# Mutating a nanobody against a LysM protein

The target is the LysM peptidoglycan-binding domain-containing protein from *Thiohalocapsa marina*.

Target sequence, possibly one domain of the protein: MTDQVPDQGAAQRAAQDSAMIPVPVIYEVLADDTLSRISAKVYGDANAWRRIFEANRDLLDSPDDLSLGMKLVIP

Starting nanobody, numbered sequentially along the chain: QVQLQESGGGLEQPGGSLRLSCATSGVIISNYVTGWYRQAPGKQRELVATFGFGSITFYADFVEGRFTISRDNAKNTVYLQMNGLRPEDTAVYYCHALRLGYDDDDYYQYWGQGTQVTVSS

Backbone model:
């Protein structure tokens, strides 16, 4: 099984076993969302919010630039 | 070998109901954020619902209370109960499981093959 505790080789193995070009998905910003809160919802880790920020720099000048109804790419 | 297999799609009338199932193998599904995404022809794949850690759920705004995601850890299966179906819900629905690794570029992500949901007038 390749879904056990990851190590330095796990990223290469996971990429090989489930090698997929990431499929971009769209998340529509809700009231009370922050990037950290969205990250918790989609990644299970509020601290992974930077992945979302960097994927949406064409819409976001800063991490606080969220607006209700904004459509973000989730990488 | 990790597999996610959707079932339960089909043709339904407006206002009808469907229950989608995603049977998983090769993973312990409770270690993942799981969810349902959909993609209509010519459109981008979009989030429908997630079932995260602590049993916290999230729904896209267009769901409007009509769908319910659930997970049965003992059966390694994720469900989407879809009520009040509308023609705009017509899409291929994909099961998704994701867990981030500890490195920036390390993660585990799996998609099912999709199940067609068609809502006709």
């Amino acid at each position: 099984m390749t879904d056990q505790v990851p190590d330095q080789g796990a990223a290469q193995r996971a990429a090989q076993d489930s090698a997929m070009i990431p499929v971009p998905v769209i998340y529509e910003v809700l009231a009370d969302d922050t990037l950290s809160r969205i990250s918790a919802k989609v990644y299970g880790d509020a601290n992974a919010w930077r992945r979302i920020f960097e994927a949406n720099r064409d819409l976001l000048d800063s991490p606080d630039d969220l607006s209700l109804g904004m459509k973000l790419v989730i990488p | 070998q990790v597999q996610l297999q959707e079932s339960g799609g089909g043709l339904e009338q407006p206002g009808g109901s469907l229950r989608l199932s995603c049977a998983t193998s090769g993973v312990i599904i409770s270690n993942y954020v799981t969810g349902w995404y959909r993609q209509a022809p010519g459109k981008q794949r979009e989030l429908v619902a997630t079932f995260g850690f602590g049993s916290i759920t999230f729904y896209a705004d267009f769901v409007e209370g009509r769908f319910t995601i659930s997970r049965d850890n003992a059966k390694n299966t994720v469900y989407l109960q879809m009520n009040g179906l509308r023609p705009e819900d017509t899409a291929v629905y994909y099961c998704h499981a994701l867990r981030l690794g500890y490195d920036d570029d390390d993660y585990y992500q799996y998609w099912g093959q999709g199940t067609q949901v068609t809502v006709s007038s």

All structures and binding effects here are inferred by computation rather than observed.

## Trial 1

The starting nanobody, the first parent sequence, cannot be placed reliably on the target, so its contacts are unknown. Imagine it carrying L100A+D103G+D106T+Y108E in CDR3. How would its affinity compare?

Prediction: Lower affinity, so the parent sequence stays. The variant has no dependable placement either, leaving no contacts to explain the drop.

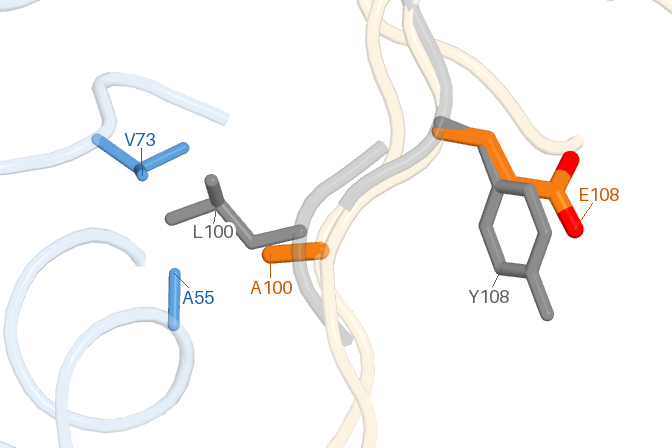
L100A+Y108E near target A55 and V73, with the old binder overlaid on the new pose (old side chains gray, new orange, target residues blue). These views use one predicted model apiece and draw its polar contacts as dashes; the description keeps to bonds found in a majority of the models.

## Trial 2

How does R99E+L100F+D105L, at CDR3 positions with no established contacts, change affinity?

Prediction: It probably lowers it, and the mutations are dropped. The more hydrophobic loop still yields no clear binding mode, so the cause is unknown.

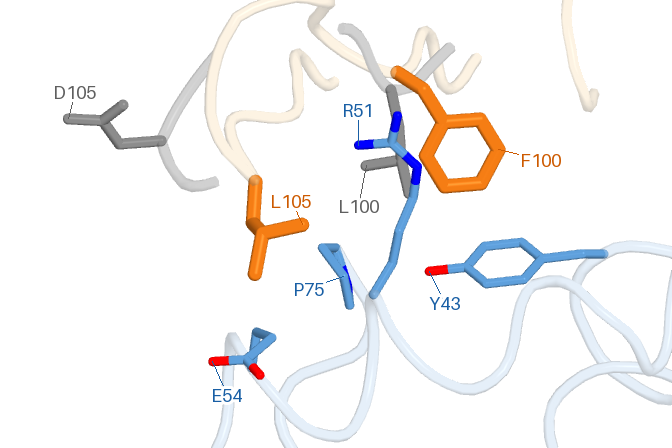
L100F+D105L near target Y43, R51, E54 and P75, with the old binder overlaid on the new pose.

## Trial 3

Binder F53 in CDR2 and R99 in CDR3 have no known partners. How would you rate F53R+R99V for binding?

Prediction: Neutral, most likely. Moving a positive charge between loops leaves the placement unresolved, and the parent sequence stays.

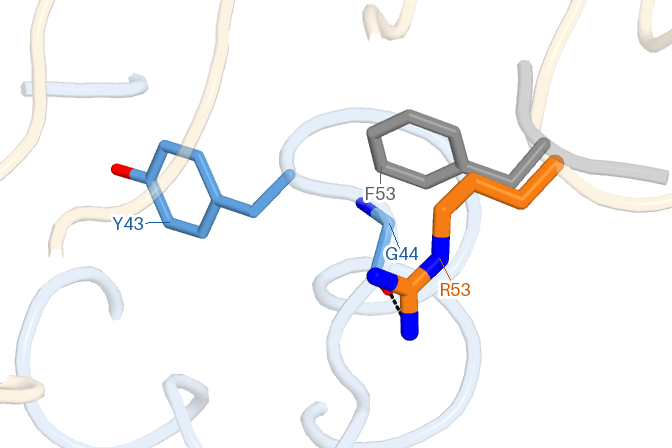
F53R near target Y43 and G44.

## Trial 4

G26A+T50S+G101I changes one residue in each CDR, none with a defined contact. Would it tighten or loosen the grip?

Prediction: Loosen it, so it is set aside. Replacing two glycines may restrict the loops, but no trustworthy structure supports an explanation.

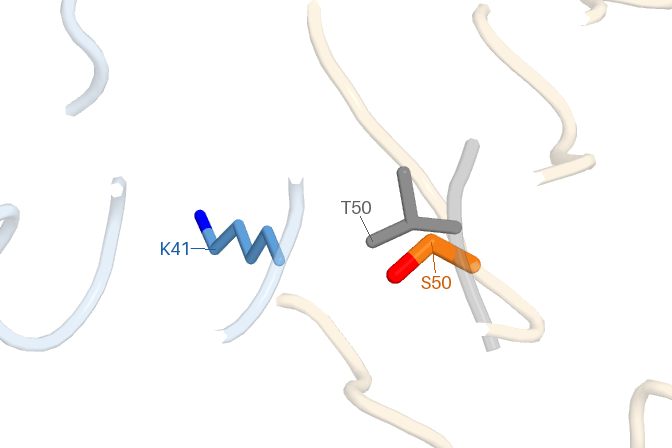
T50S near target K41.

## Trial 5

CDR3 residues R99 and Y107 have no known partners. How would you characterise the impact of R99K+Y107D on the bound state?

Prediction: It is greatly stabilised, and this variant becomes the parent sequence. A credible pose emerges, with binder D107 forming a salt bridge to R51 on a target helix, while K99 makes no lasting contact. The charge pair plausibly anchors CDR3, although neither mutation is tested alone.

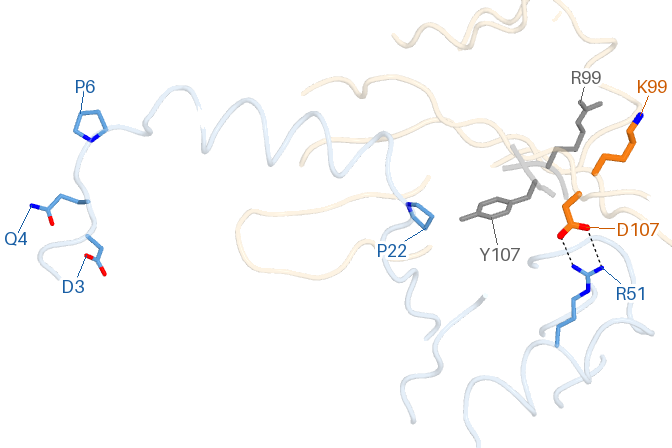
R99K+Y107D with target D3, Q4, P6, P22 and R51.

## Trial 6

In CDR2, F53 rests against target G44 and F58 against target K41. In CDR3, Y102 touches and hydrogen-bonds to target D45, while Y108 has no regular partner. Would the F53K+F58N+Y102S+Y108D variant lose grip?

Prediction: No, its grip is expected to tighten, and it becomes the parent sequence. The pose shifts. K53 keeps the G44 contact and adds a hydrogen bond to its backbone, N58 still meets K41, and S102 and D108 make no persistent contact. The new bond may help offset the lost D45 interaction, but credit cannot be divided.

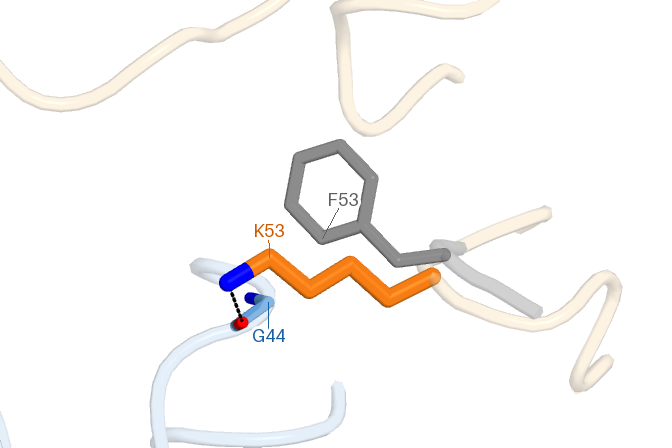
F53K near target G44, with the old binder overlaid on the new pose.

## Trial 7

Binder N58 lies against target K41, while D106 and Q109 in CDR3 have no stable partners. Imagine adding N58W+D106L+Q109F. How would affinity compare?

Prediction: Much lower, with no reliable pose, so the parent sequence stays. Tryptophan may fit poorly beside K41, but phenylalanine is accommodated there in trial 5, and the two hydrophobic CDR3 replacements could equally be responsible.

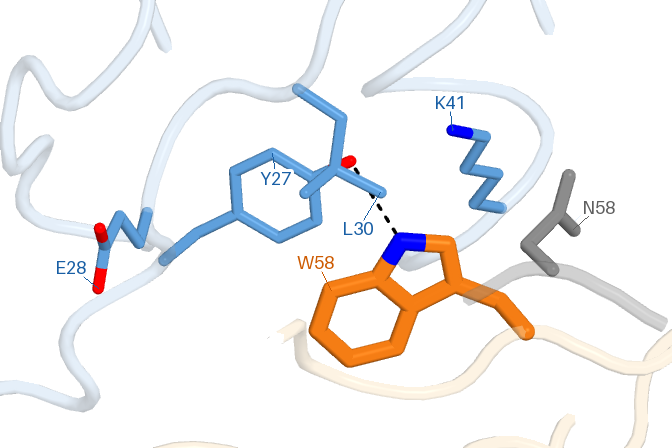
N58W near target Y27, E28, L30 and K41.

## Trial 8

Binder D107 pairs with target R51, while D106 and Q109 remain unengaged. How does D106M+D107N+Q109W change affinity?

Prediction: It probably lowers it sharply, and is not kept. In a shifted pose, M106 grazes R51, N107 hydrogen-bonds to R51 and the backbone of target P75, and W109 lies against target Y43 and P75, also bonding to the P75 backbone.

However, the salt bridge disappears, as do the backbone hydrogen bonds from framework R45 and L47 to target I26 and the contact of binder W111 with target V23. The new contacts apparently cannot repay the loss of charge pairing and backbone pairing.

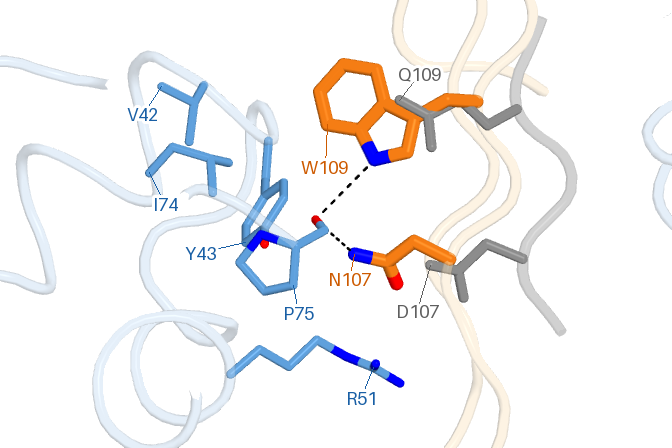
D107N+Q109W near target V42, Y43, R51, I74 and P75, with the old binder overlaid on the new pose.

## Trial 9

Binder T50 hydrogen-bonds to the backbone of target K41, N58 touches that same lysine, and G101 brushes target R51. How would you rate T50Y+N58Q+G101T?

Prediction: Very harmful, most likely, and it is discarded. The binder loses its defined placement. Tyrosine is probably too long to reproduce threonine's close backbone bond, though all three mutations add bulk.

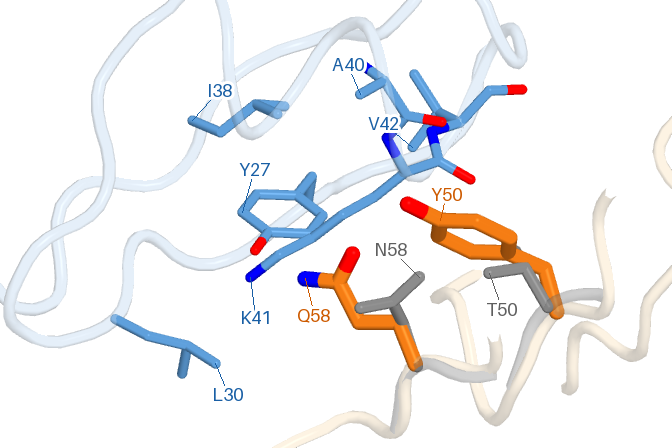
T50Y+N58Q overlaid on the earlier pose, near target Y27, L30, I38, A40, K41 and V42.

## Trial 10

Binder N58 touches target K41, L98 in CDR3 leans on target Y43, and D106 has no regular partner. Would N58L+L98S+D106S tighten or loosen the grip?

Prediction: Loosen it greatly, leaving no convincing pose, so the parent sequence stays. Small, polar serine would cover the Y43 ring poorly, although the other mutations may contribute.

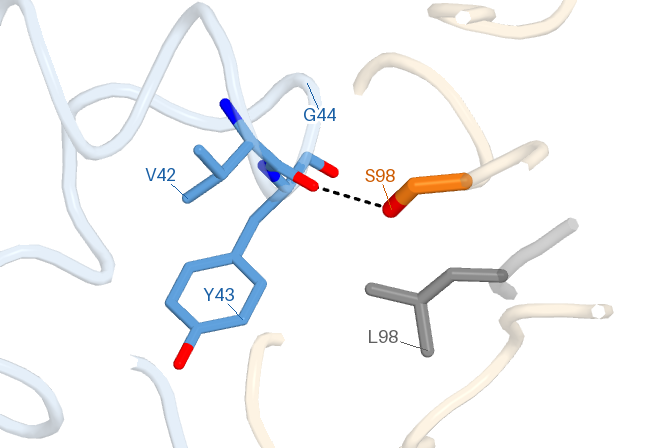
L98S near target V42, Y43 and G44.

## Trial 11

In CDR3, L100 nestles against target Y43 and R51, while D106 makes no lasting contact. What does L100A+D106G do to the bound state?

Prediction: It is strongly destabilised, with no dependable pose, and the pair is dropped. Alanine probably cannot span the tyrosine ring and the arginine side chain as leucine does. Glycine may also make the loop floppier.

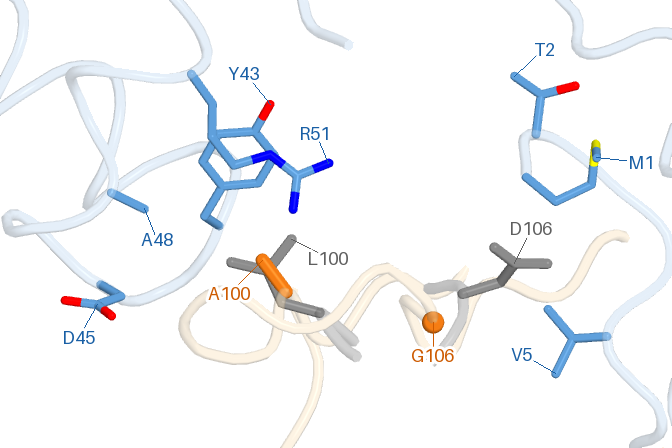
L100A+D106G with target M1, T2, V5, Y43, D45, A48 and R51.

## Trial 12

Binder T50 and N58 engage target K41, and L100 contacts target Y43 and R51. Would the T50S+N58Q+L100V variant lose grip?

Prediction: Yes, its grip is expected to loosen greatly, and it is not kept. No clear binding mode survives. Each mutation preserves chemical class, suggesting that exact length or shape matters at one or more of these positions.

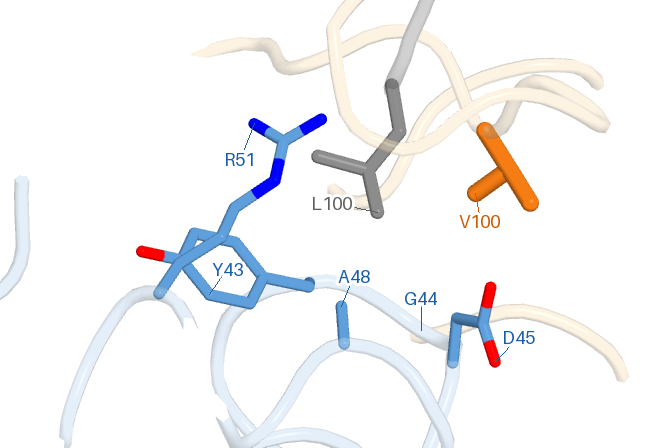
L100V overlaid on the earlier pose, near target Y43, G44, D45, A48 and R51.

## Trial 13

Binder I28 in CDR1 has no stable partner, K53 touches target G44 and bonds to its backbone, and L98 meets target Y43. Imagine adding I28T+K53R+L98I. How would affinity compare?

Prediction: Higher affinity, making this the parent sequence. T28 stays unengaged, R53 touches G44 without the hydrogen bond, and I98 still meets Y43. Isoleucine may fit the ring better, but the contacts do not explain the gain.

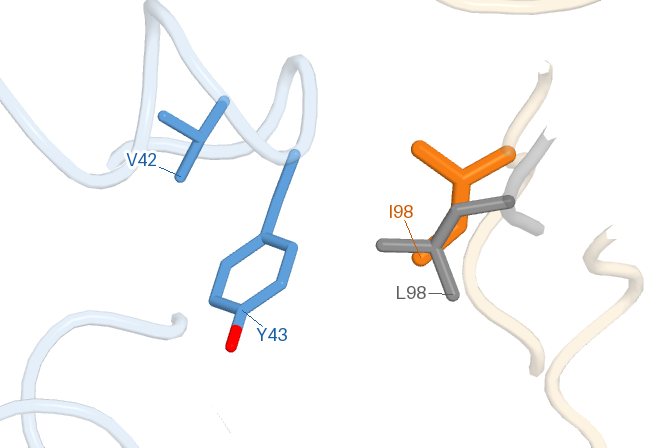
L98I near target V42 and Y43.

## Trial 14

Binder V33 in CDR1 joins I98 and L100 around target Y43, with L100 also reaching target R51. How does V33L+I98L+L100A change affinity?

Prediction: It probably lowers it steeply, and the parent sequence stays. The pose becomes uncertain. Leucine at 98 is tolerated in earlier designs, so suspicion falls more on lengthening residue 33 or shortening residue 100.

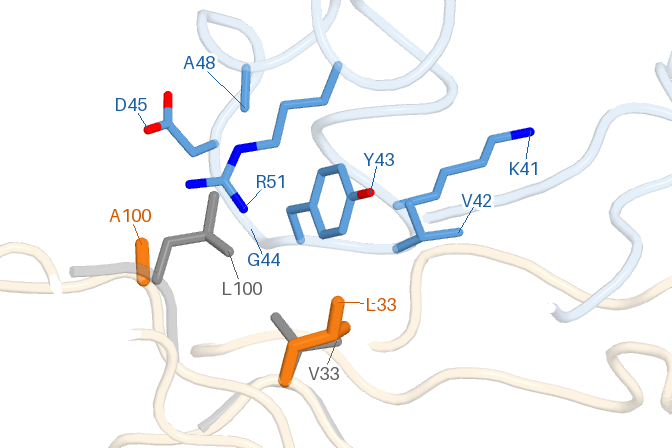
V33L+L100A overlaid on the earlier pose, near target K41, V42, Y43, G44, D45, A48 and R51.

## Trial 15

Binder V33 touches target Y43, L100 both Y43 and R51, and R53 target G44, while D103 has no regular partner. How would you rate V33H+R53T+L100A+D103Q?

Prediction: Very harmful, most likely, and it is set aside. The binder cannot be placed reliably. A polar histidine and a short alanine plausibly disrupt the hydrophobic cluster around Y43, though no mutation is isolated.

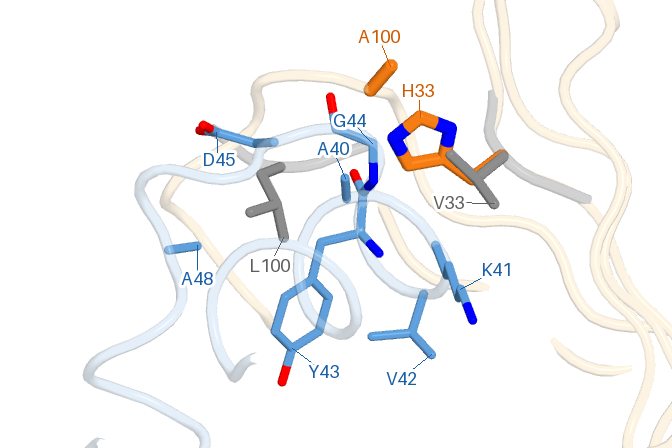
V33H+L100A overlaid on the earlier pose, near target A40, K41, V42, Y43, G44, D45 and A48.

## Trial 16

Binder I98 contacts target Y43, S102 is unengaged, and D107 pairs with target R51. Would I98L+S102Y+D107Y tighten or loosen the grip?

Prediction: Loosen it greatly, with no credible pose, so it is dropped. L98 and Y102 both occur in the well-defined complex of trial 5, making the lost salt bridge the likeliest cause.

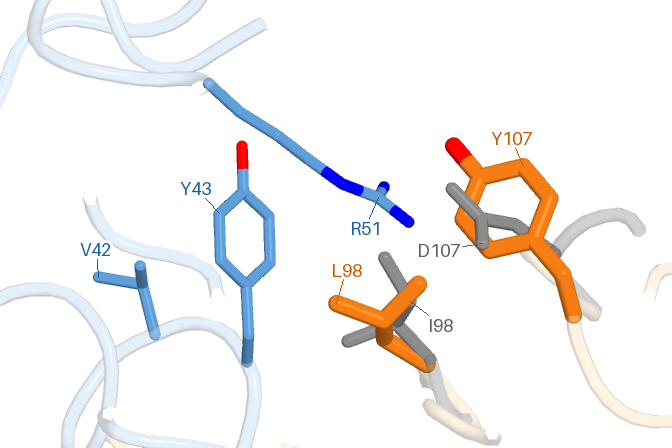
I98L+D107Y overlaid on the earlier pose, near target V42, Y43 and R51.

## Trial 17

Binder N58 meets target K41, L100 lies against target Y43 and R51, and D107 forms the salt bridge. How would you characterise the impact of N58D+L100Q+D107Y on the bound state?

Prediction: It is strongly destabilised, and the parent sequence stays. No reliable placement remains, possibly because R51 loses both its hydrophobic neighbour and its charge partner. Any effect of an acid near K41 cannot be separated out.

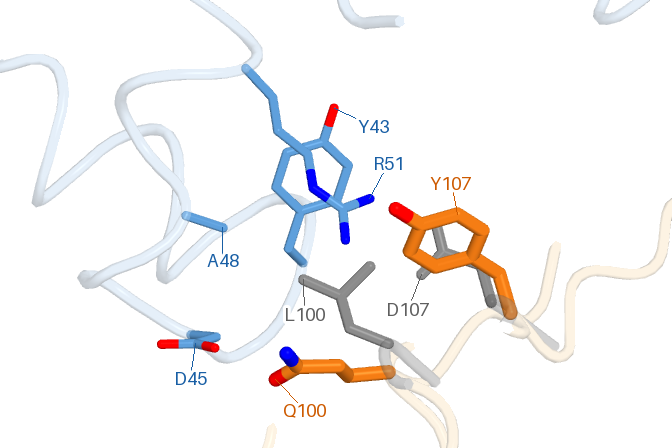
L100Q+D107Y overlaid on the earlier pose, near target Y43, D45, A48 and R51.

## What the target wants from a binder

The best design comes from trial 13 and carries I28T+F53R+F58N+L98I+R99K+Y102S+Y107D+Y108D. It is predicted to bind far better than the start, with moderate confidence in its modelled interface.

Final sequence: QVQLQESGGGLEQPGGSLRLSCATSGVTISNYVTGWYRQAPGKQRELVATFGRGSITNYADFVEGRFTISRDNAKNTVYLQMNGLRPEDTAVYYCHAIKLGSDDDDDDQYWGQGTQVTVSS

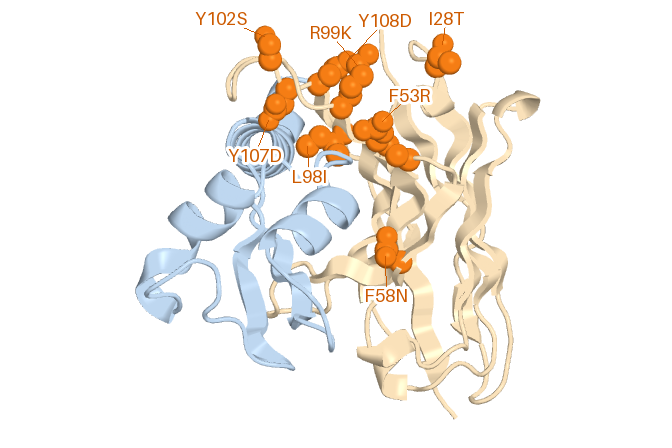
The whole final complex, with the target pale blue, the binder pale orange and side chains that differ from the start as orange spheres.

The predictions favor branched hydrophobic side chains around target Y43, supplied by binder V33, I98 and L100, and an aspartate at 107 to pair with target R51. In CDR2, they favor a compact threonine at 50 bonding to the target K41 backbone, asparagine at 58 beside that lysine, and arginine or lysine at 53 against target G44.

They also favor preserving the framework's hold on the target's strand and its flanks. Binder R45 and L47 make backbone hydrogen bonds to target I26, and binder Y37, R45 and W111 cover target V25. Binder R45, Q44, L47 and D61 touch target V23, I26, Y27 and L30, respectively.

The predictions disfavor removing the charge at 107, putting small or polar residues at 98 or 100, enlarging 33, replacing T50 or N58, and gaining CDR3 contacts at the framework's expense. Because every trial combines mutations, each preference at a single position remains an inference.